Designing an antibody against a halobacterial Lrp/AsnC regulator

The target is an Lrp/AsnC family transcriptional regulator from Halobacteria.

Target sequence: MVTAYVMIKANTANVKQLSDAIHGVDAVESCHIVAGDVDLIAKLTADNPDGILEVVGEELRGLEGVEETQTYLTMSEPAAT

Starting antibody Fv: VH: QVQLVQSGAEVKKPGSSVKVSCKASGGPRKIKVVSWVRQAPGQGLEWMGWIIPFKGTTNYAQKFQGRVIITADESSNTAYMELNSLKSEDTAVYYCAKLRFVPGYGGPPSGRYYIEIWGQGTMVTVSS VL: DIVLTQTPLSLPVSLGDQASISCRSSQSLLHSNGNTYLHWYLQKPGQSPKLLIYKASNRASGVPDRFSGSGSGTDFTLKISRVEAEDLGVYFCSQTVQTPPYTFGAGTKLELK

Predicted starting complex, target first:
């Protein structure tokens, strides 16, 4: 199992609606609206790195309002909470 | 692969209540949407309602409004359906179902769901 | 509520036959987002339903390619190119094009005859 963080730039005024749509994707563990160079950050999990690519390309980038994505695959697991 | 495991069969008297549990297992992911669907003996499938835990929302079919309560515990990845004021017509197998989100392309940032995985079913028999 | 009408309600077949099951919707199942939200399930005797086809024509994981879905708008067809014994049971169509309630067809029983 692998974890990735996807930085998302939005080109829609409906960022809350986009956040809800992103959060609804099975592979998305969390999605937050953020302030800064991007508009949202999503945490993804999949069985392998190809699974992350599939989710980003097929389930995230196709959503209306997603302008760009940048995917950061983690090399180590974050501490459990 | 995710599996939905439901609580065991129940025999109830008219006027009582039943609460069926549905635990998702076989992976670390939390269930995004859970629906409940029932099937009376020899009959078709009837949608009862759903819960979207991360939005904190429920929606019930009008037929069950006021009698059904659907809840979820995200920490245990378990959903519950409680049906009150039971009648003999409520005798059925009750299924929980995991929905999968389908993103929409080329439209508003919205999507729809479909039932991807069904629980094994819980027989609820209402008899005097 | 969107009504789904399945025909036939009972479909007797011999093993190896081609089978065809129809689902007609009272309203278009094409969403403004371009997706068609018509799905097919098989309920084998004594089992819970299982997903076969989602979005009219997409086979679910592990579903043999002898199953195919087609159609658009209001008229949909599930085809089985060569019926096997494990294919026997009740087939349901379902729609999720609008906000709940989601609805199901009455079912088509595929049985040996």
């Amino acid at each position: 199992m692998v974890t990735a963080y996807v930085m998302i730039k939005a080109n829609t005024a409906n960022v809350k609606q986009l956040s809800d749509a992103i959060h609804g994707v099975d592979a998305v563990e969390s999605c937050h609206i953020v302030a800064g160079d991007v508009d949202l950050i999503a945490k993804l999990t999949a069985d392998n790195p190809d699974g992350i690519l599939e989710v980003v390309g097929e389930e995230l980038r196709g959503l209306e309002g997603v302008e760009e994505t940048q995917t950061y695959l983690t090399m180590s697991e974050p501490a459990a909470t | 692969q995710v599996q939905l495991v439901q609580s065991g069969a129940e025999v109830k008297k008219p006027g009582s209540s039943v609460k069926v549990s549905c635990k998702a297992s076989g992976g670390p992911r939390k269930i995004k949407v859970v629906s409940w669907v029932r099937q009376a003996p020899g009959q078709g499938l009837e949608w009862m309602g759903w819960i979207i835990p991360f939005k904190g929302t429920t929606n019930y079919a009008q037929k069950f409004q006021g009698r059904v309560i659907i809840t979820a515990d995200e920490s245990s990845n378990t959903a519950y359906m409680e049906l009150n004021s039971l009648k003999s017509e409520d005798t059925a197998v009750y299924y929980c179902a995991k929905l999968r989100f389908v993103p929409g392309y080329g439209g508003p940032p919205s999507g729809r769901y479909y039932i991807e995985i069904w629980g094994q079913g819980t027989m609820v028999t209402v008899s005097s | 509520d969107i009504v789904l009408t399945q025909t036939p309600l009972s479909l007797p077949v011999s093993l190896g036959d081609q089978a065809s099951i129809s689902c007609r919707s009272s309203q278009s199942l094409l969403h403004s987002n371009g997706n068609t939200y018509l799905h097919w399930y098989l309920q084998k005797p004594g089992q819970s339903p299982k997903l076969l086809i989602y979005k009219a024509s997409n086979r679910a994981s592990g579903v043999p390619d002898r199953f195919s879905g087609s159609g658009s708008g209001t008229d949909f067809t599930l085809k089985i190119s060569r019926v096997e014994a494990e294919d026997l049971g009740v087939y349901f169509c379902s729609q999720t094009v609008q906000t709940p309630p989601y609805t199901f067809g009455a079912g088509t029983k595929l049985e040996l005859k």

All structures here are computer models, and every binding effect is predicted from them rather than measured. Numbering is sequential along each chain, with H: and L: marking the antibody's heavy and light chains and target residues left unprefixed.

Q: H:Gly107 only grazes the target's Glu64. Is H:G107S a mutation I'd regret ordering?

A: Not really; predicted binding is about the same. Serine also just grazes Glu64, while H:Pro108 gains a contact with Gln17 and H:Pro109 loses its backbone hydrogen bond to that residue. The starting design remains the current lead, on which each new design is built.

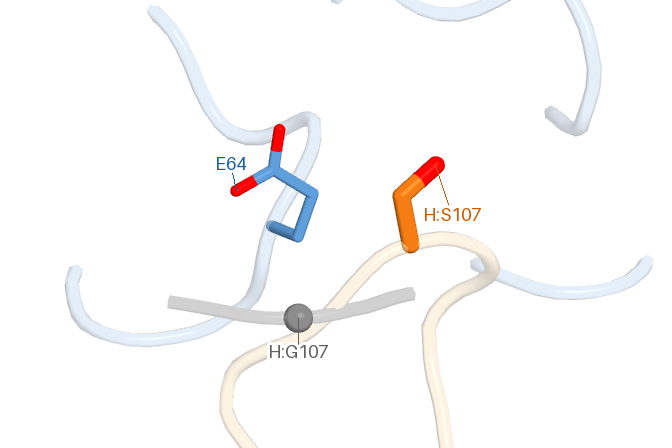
H:G107S beside Glu64, with the old side chain gray, the new one orange and target residues blue. Dashes in these pictures mark polar contacts in a single prediction; the description keeps to bonds found in a majority of the models.

Q: H:Lys98 forms a salt bridge with Asp26. H:Pro109 rests against Gln17, Leu18 and Glu64, its backbone hydrogen-bonded to Gln17. Do H:K98Q and H:P109I undermine what the current lead does well?

A: Yes, predicted binding is far worse, and both are dropped. No reliable bound structure emerges. Glutamine lacks the charge for a salt bridge and isoleucine lacks proline's rigid ring, so either could be responsible.

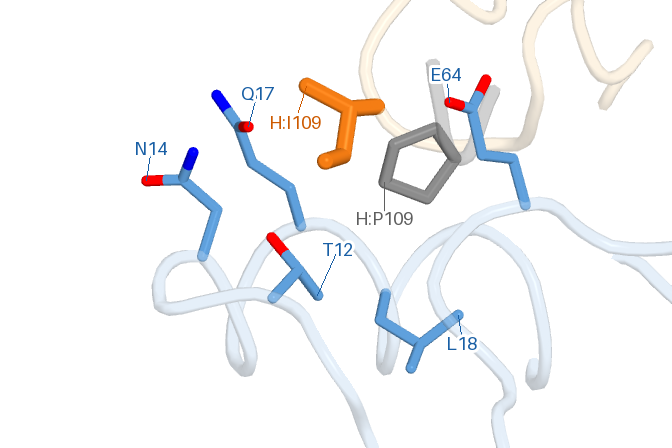
H:P109I near Thr12, Asn14, Gln17, Leu18 and Glu64.

Q: H:Arg100 forms salt bridges with Asp26 and Glu59, H:Pro109 sits against Gln17, Leu18 and Glu64, and H:Ser110 brushes Leu63. Do H:R100I, H:P109V and H:S110G make the antibody a less effective binder?

A: Yes, it is predicted to be much less effective, and its placement becomes uncertain. Isoleucine cannot pair with the acidic residues, a plausible cost, though the other mutations may also loosen the loop.

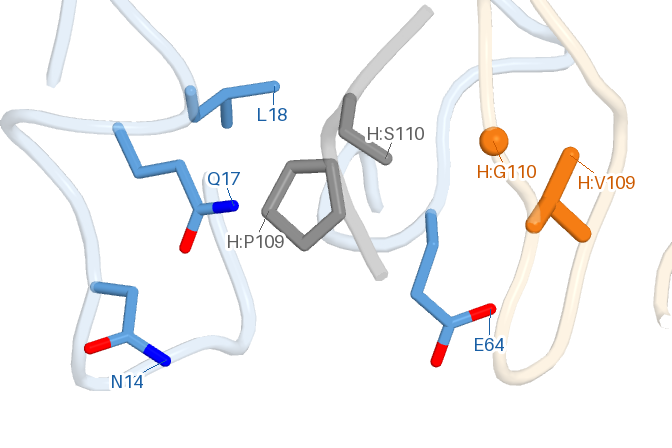
H:P109V and H:S110G laid onto the current lead's pose, near Asn14, Gln17, Leu18 and Glu64.

Q: H:Pro108 lightly touches Gln17 and Glu64. What happens to predicted affinity with H:P108Y?

A: It falls, and the new contacts cannot be assigned with confidence. Since proline touches so little, its value may lie in shaping the loop, or there may be no room for a larger residue.

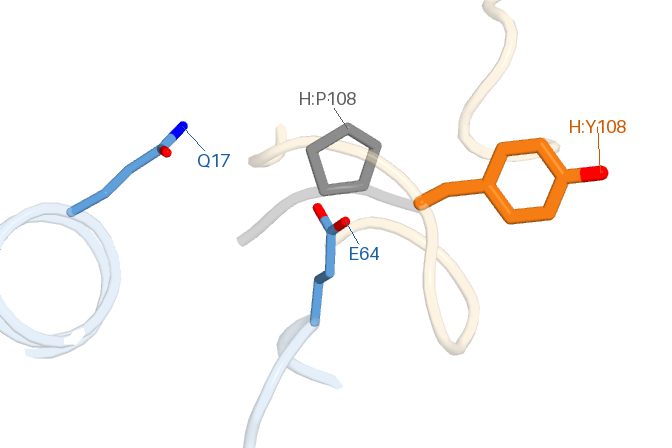
H:P108Y beside Gln17 and Glu64.

Q: H:Lys32 hydrogen-bonds to the backbone of His23 and Val28 and lies against His23 and Asp26. H:Lys98 pairs with Asp26, and H:Tyr105 rests on Gly62. How do H:K32Y, H:K98I and H:Y105K change affinity?

A: They are predicted to lower it, leaving no dependable model of the complex. Removing both lysines near Asp26 is a likely cause, but no mutation can be judged separately.

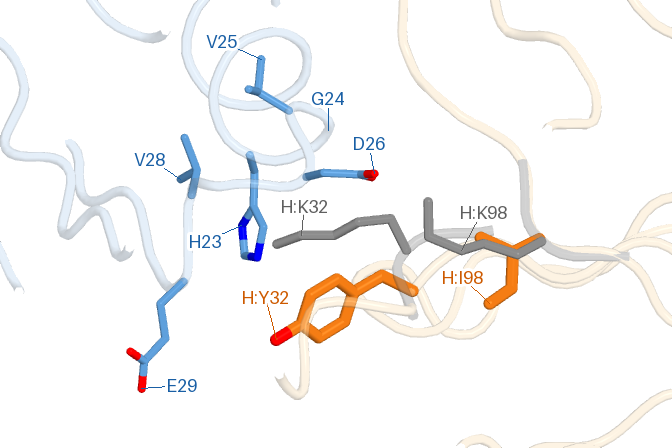
H:K32Y and H:K98I laid onto the current lead's pose, near His23, Gly24, Val25, Asp26 and Val28.

Q: H:Lys55 skims Asp20, H:Pro108 skims Gln17 and Glu64, and L:Pro100 has no consistent target contact. Would I regret ordering H:K55S, H:P108L and L:P100Y?

A: Probably; predicted binding gets much worse, with no clear docking position. The faint original contacts explain little. This is another loss with a larger residue replacing H:Pro108, so loop shape may be involved.

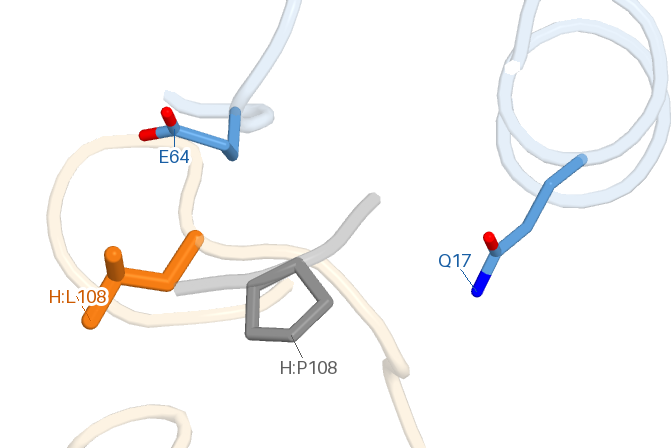
H:P108L laid onto the current lead's pose, beside Gln17 and Glu64.

Q: H:Phe54 lies against Asp20, His23 and Gly24, H:Pro103 against Glu59 and Leu63, and H:Tyr105 against Gly62. Do H:F54R, H:P103Y and H:Y105L undermine the current lead?

A: Yes, modelled binding weakens, and the antibody cannot be placed reliably. Each mutation reshapes a side chain that fits against the target, so any could spoil the match.

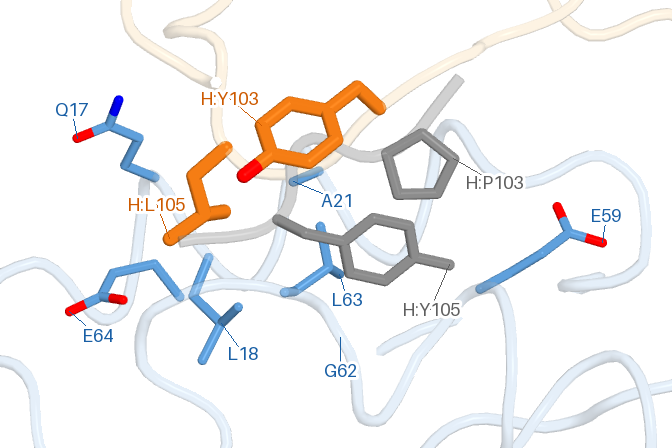
H:Y105L and H:P103Y laid onto the current lead's pose, with target residues including Glu59, Gly62, Leu63 and Glu64.

Q: Does H:F54Q alone, replacing the ring that covers Asp20, His23 and Gly24, make the binder less effective?

A: Yes, by prediction, and no trustworthy pose results. A flat aromatic ring probably suits the helix surface left open by Gly24 better than a flexible, polar side chain does. That would also fit the loss in the design carrying arginine here.

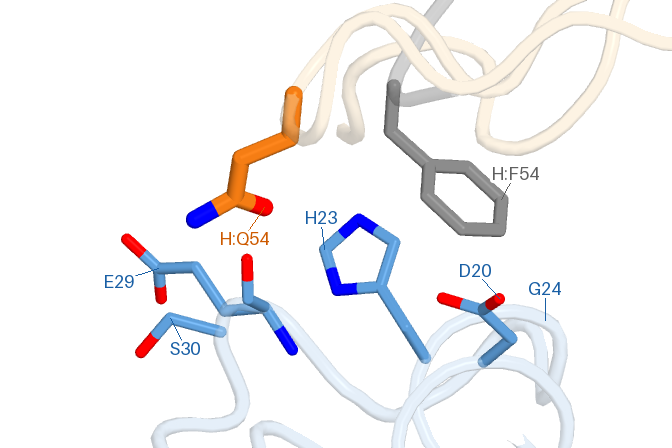
H:F54Q near Asp20, His23, Gly24, Glu29 and Ser30.

Q: H:Arg29 touches Ala27 and hydrogen-bonds to Thr45. H:Gly104 grazes Gly62, Leu63 and Glu64, and H:Ser110 grazes Leu63. How does predicted affinity respond to H:R29E, H:G104I and H:S110H?

A: It falls, and the binding geometry is unresolved. Glutamate may be repelled by this acidic target, and isoleucine may prevent a backbone turn that glycine allows.

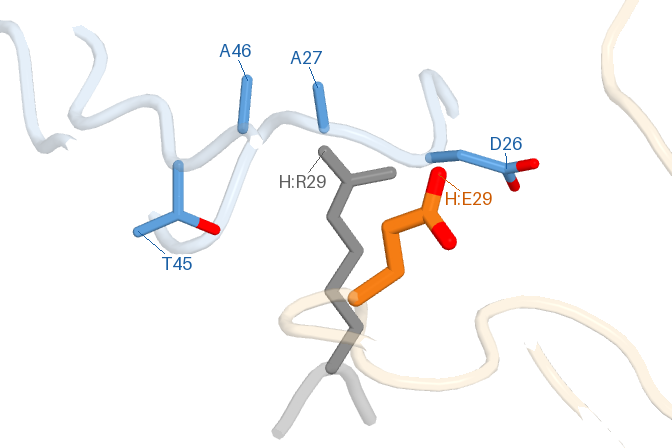
H:R29E near Asp26, Ala27, Thr45 and Ala46.

Q: H:Phe101 presses against Ala21, Gly24 and Val25. How does H:F101L change affinity?

A: It raises predicted affinity, and this design becomes the current lead. Leucine only brushes those residues and Leu63. H:Lys32 gains contact with Gly24, while H:Pro109 loses its hydrogen bond to Gln17. These contacts do not readily explain the gain, though a smaller hydrophobic residue may let its neighbours settle more comfortably.

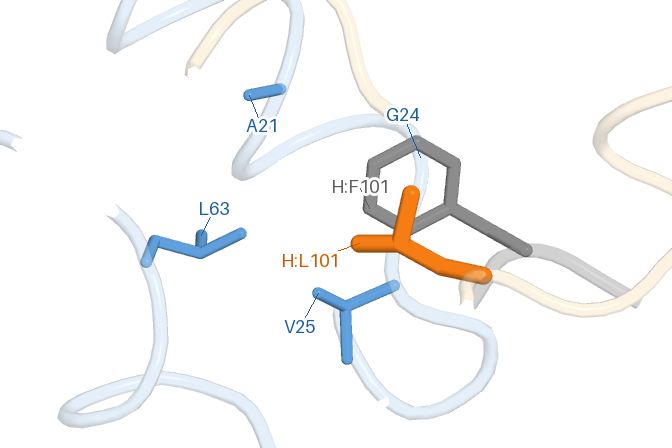
H:F101L among Ala21, Gly24, Val25 and Leu63.

Q: H:Arg29 now touches Asp26 and Ala27 and hydrogen-bonds to the Thr45 backbone, while H:Arg100 pairs with Glu59. Are H:R29I and H:R100H mutations I'd regret ordering?

A: Probably; computed binding gets worse, without a convincing bound arrangement. Isoleucine's side chain cannot hydrogen-bond, and histidine is shorter than arginine and mostly neutral, so both polar links may suffer.

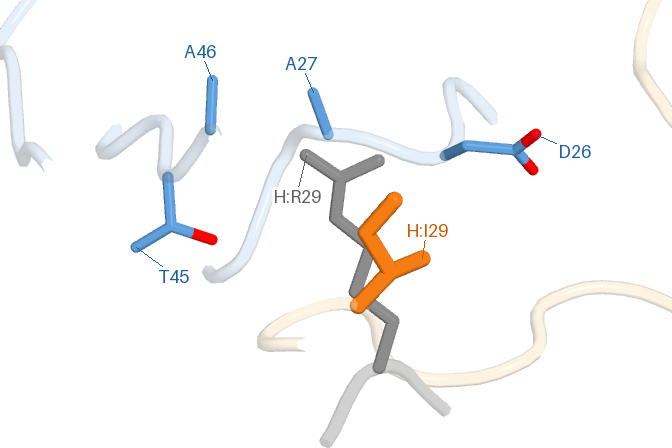
H:R29I near Asp26, Ala27, Thr45 and Ala46.

Q: H:Arg29 has those same contacts, and H:Tyr105 now scarcely reaches Gly62. Do H:R29H and H:Y105K undermine what the current lead does well?

A: No, they are predicted to build on it, and both are carried forward. Histidine keeps the contacts and adds a hydrogen bond to the Thr45 side chain. Lysine hydrogen-bonds to the backbone of Arg61 and Leu63 and lies against Gly62 and Leu63. Nearby, H:Pro103 meets Gly62, and H:Gly104 forms backbone-to-backbone hydrogen bonds with Gly62 and Glu64.

Lysine plausibly suits the carbonyl oxygens exposed where a target helix ends, though the credit cannot be divided. Its presence here suggests that the earlier loss involving H:Y105K came from the accompanying mutations.

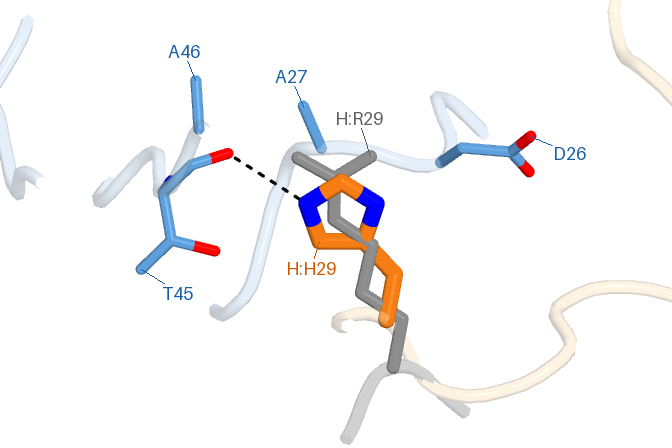
H:R29H near Asp26, Ala27, Thr45 and Ala46.

Q: H:Phe54 covers Asp20, His23 and Gly24, H:Pro103 meets Glu59, Gly62 and Leu63, and H:Ser110 skims Gln17, Ala21 and Leu63. Do H:F54T, H:P103R and H:S110D render the binder less effective?

A: Yes, far less in the prediction, which yields no settled pose. Losing the aromatic ring probably hurts again, and the bulky arginine or added negative charge may compound it.

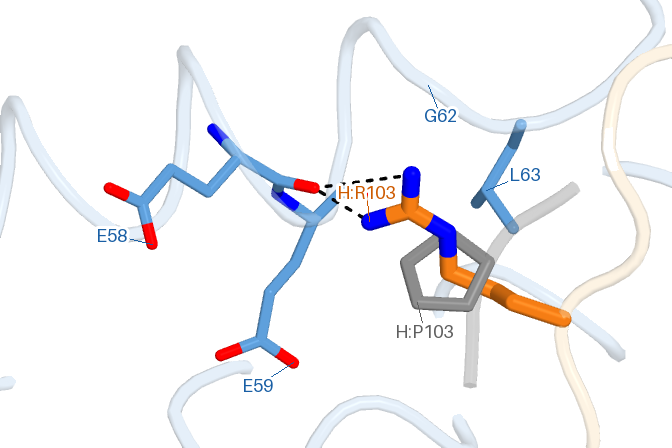
H:P103R near Glu58, Glu59, Gly62 and Leu63.

Q: H:Pro28 touches Met1, and H:Arg100 pairs with Asp26 and Glu59. H:Pro109 contacts Thr12, Asn14, Gln17 and Leu18, with a backbone hydrogen bond to Gln17. What do H:P28T, H:R100L and H:P109G do to predicted affinity?

A: It falls steeply, and the new interface is too uncertain to read. Leucine cannot make the salt bridges and glycine offers little packing surface, both likely costs.

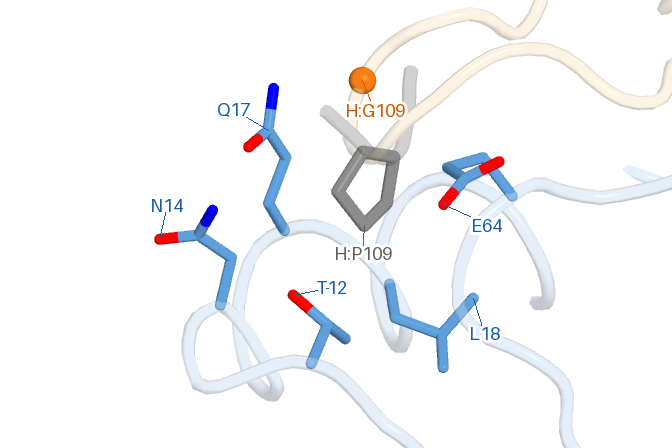
H:P109G laid onto the current lead's pose, near Thr12, Asn14, Gln17, Leu18 and Glu64.

Q: H:Pro28 rests on Met1, and the H:Gly106 backbone hydrogen-bonds to Glu64. How do H:P28L and H:G106A change affinity?

A: They are expected to lower it sharply, and no reliable complex emerges. Even alanine's methyl group could disfavor the backbone shape that reaches Glu64, although leucine may also fit poorly by Met1.

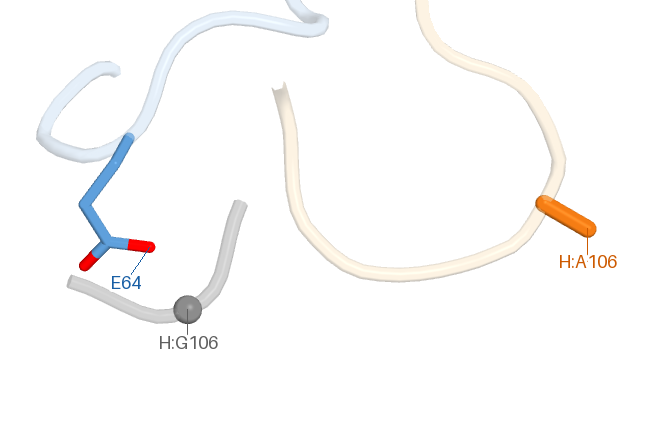
H:G106A laid onto the current lead's pose, beside Glu64.

Q: H:Pro28 contacts Met1, H:Gly111 hardly reaches Ala21, and L:Asn33 makes no lasting target contact. Would I regret ordering H:P28T, H:G111L and L:N33D?

A: No, predicted binding improves greatly, and all three join the current lead. Threonine keeps the Met1 contact, leucine settles against Ala21, and aspartate stays off the target. H:Pro103 loses contact with Leu63. Leucine filling space beside a small hydrophobic residue is an appealing explanation, but no design isolates it.

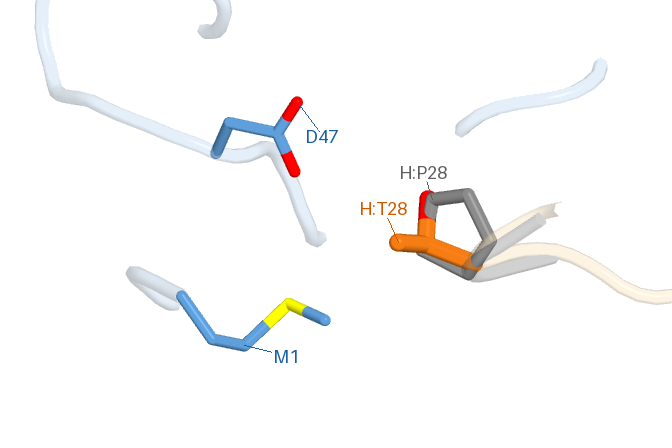
H:P28T beside Met1 and Asp47.

Q: H:Lys105 hydrogen-bonds to the backbone of Arg61 and Leu63 and touches Gly62 and Leu63. Does H:K105R undermine the current lead?

A: No, it roughly keeps pace in predicted binding, and lysine stays. Arginine retains those hydrogen bonds, adds one to the Val66 backbone, and lies against Leu63 and Glu64, while H:Thr28 loses Met1. Either long, positive side chain seems able to serve here.

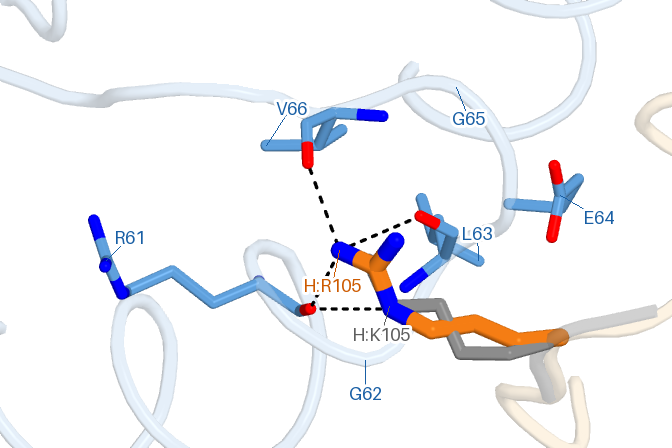
H:K105R alongside the target stretch from Arg61 to Val66.

Q: H:His29 touches Asp26 and Ala27 and hydrogen-bonds to Thr45, H:Arg100 pairs with Asp26 and Glu59, and H:Leu101 rests on Gly24 and Val25. Do H:H29R, H:R100K and H:L101F make the binder less effective?

A: Yes, predicted binding is far weaker, so none is kept. H:Arg29 holds the Thr45 backbone but not its side chain, H:Lys100 pairs only with Asp26, and H:Lys105 loses its hydrogen bond to Leu63. Packing grows, with H:Phe101 adding Ala21 and Leu63, H:Lys105 adding Glu64 and H:Leu111 adding Asp20. It apparently cannot offset the lost polar links. Because two mutations reverse parts of earlier gains, H:R100K cannot take the blame alone.

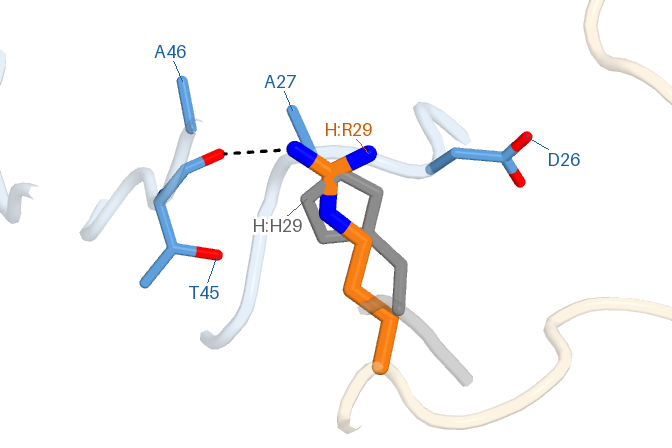
H:H29R near Asp26, Ala27, Thr45 and Ala46.

The best design overall carries H:P28T, H:R29H, H:F101L, H:Y105K, H:G111L and L:N33D. Its interface is modelled with confidence, and it is predicted to bind far better than the start.

Final sequence: VH: QVQLVQSGAEVKKPGSSVKVSCKASGGTHKIKVVSWVRQAPGQGLEWMGWIIPFKGTTNYAQKFQGRVIITADESSNTAYMELNSLKSEDTAVYYCAKLRLVPGKGGPPSLRYYIEIWGQGTMVTVSS VL: DIVLTQTPLSLPVSLGDQASISCRSSQSLLHSDGNTYLHWYLQKPGQSPKLLIYKASNRASGVPDRFSGSGSGTDFTLKISRVEAEDLGVYFCSQTVQTPPYTFGAGTKLELK

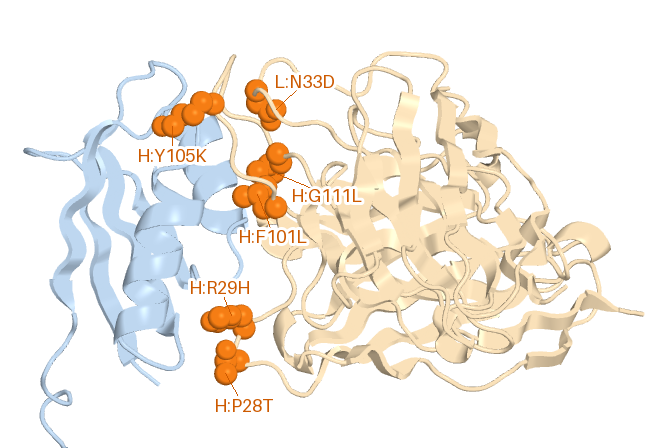
The final complex, with the target pale blue, the antibody pale orange and side chains that differ from the start as orange spheres.

Against this target, the predictions favor a heavy-chain interface that brings positive charge to acidic residues and exposed backbone. H:Lys98 and H:Arg100 pair with Asp26, H:Arg100 also reaches Glu59, and H:Lys55 pairs with Asp20. H:Lys32 hydrogen-bonds to the backbone of His23 and Val28, while lysine or arginine at H:105 does so at Arg61 and Leu63. Histidine at H:29 supplies hydrogen bonds to Thr45.

Along the helix from Asp20 to Gly24, they favor hydrophobic side chains of fitting size: phenylalanine at H:54, leucine rather than phenylalanine at H:101, and possibly leucine at H:111. The long third heavy-chain loop appears to benefit from keeping H:Pro103, H:Pro108 and H:Pro109, along with H:Gly104 and H:Gly106, whose backbones bond to the target.

The predictions discourage removing positive charge near Asp26 and Glu59, putting a polar residue at H:54, or replacing those prolines and glycines. Single mutations support the preferences at H:54, H:101 and H:108 and the tolerance at H:105; the rest is inferred from combined mutations and modelled contacts.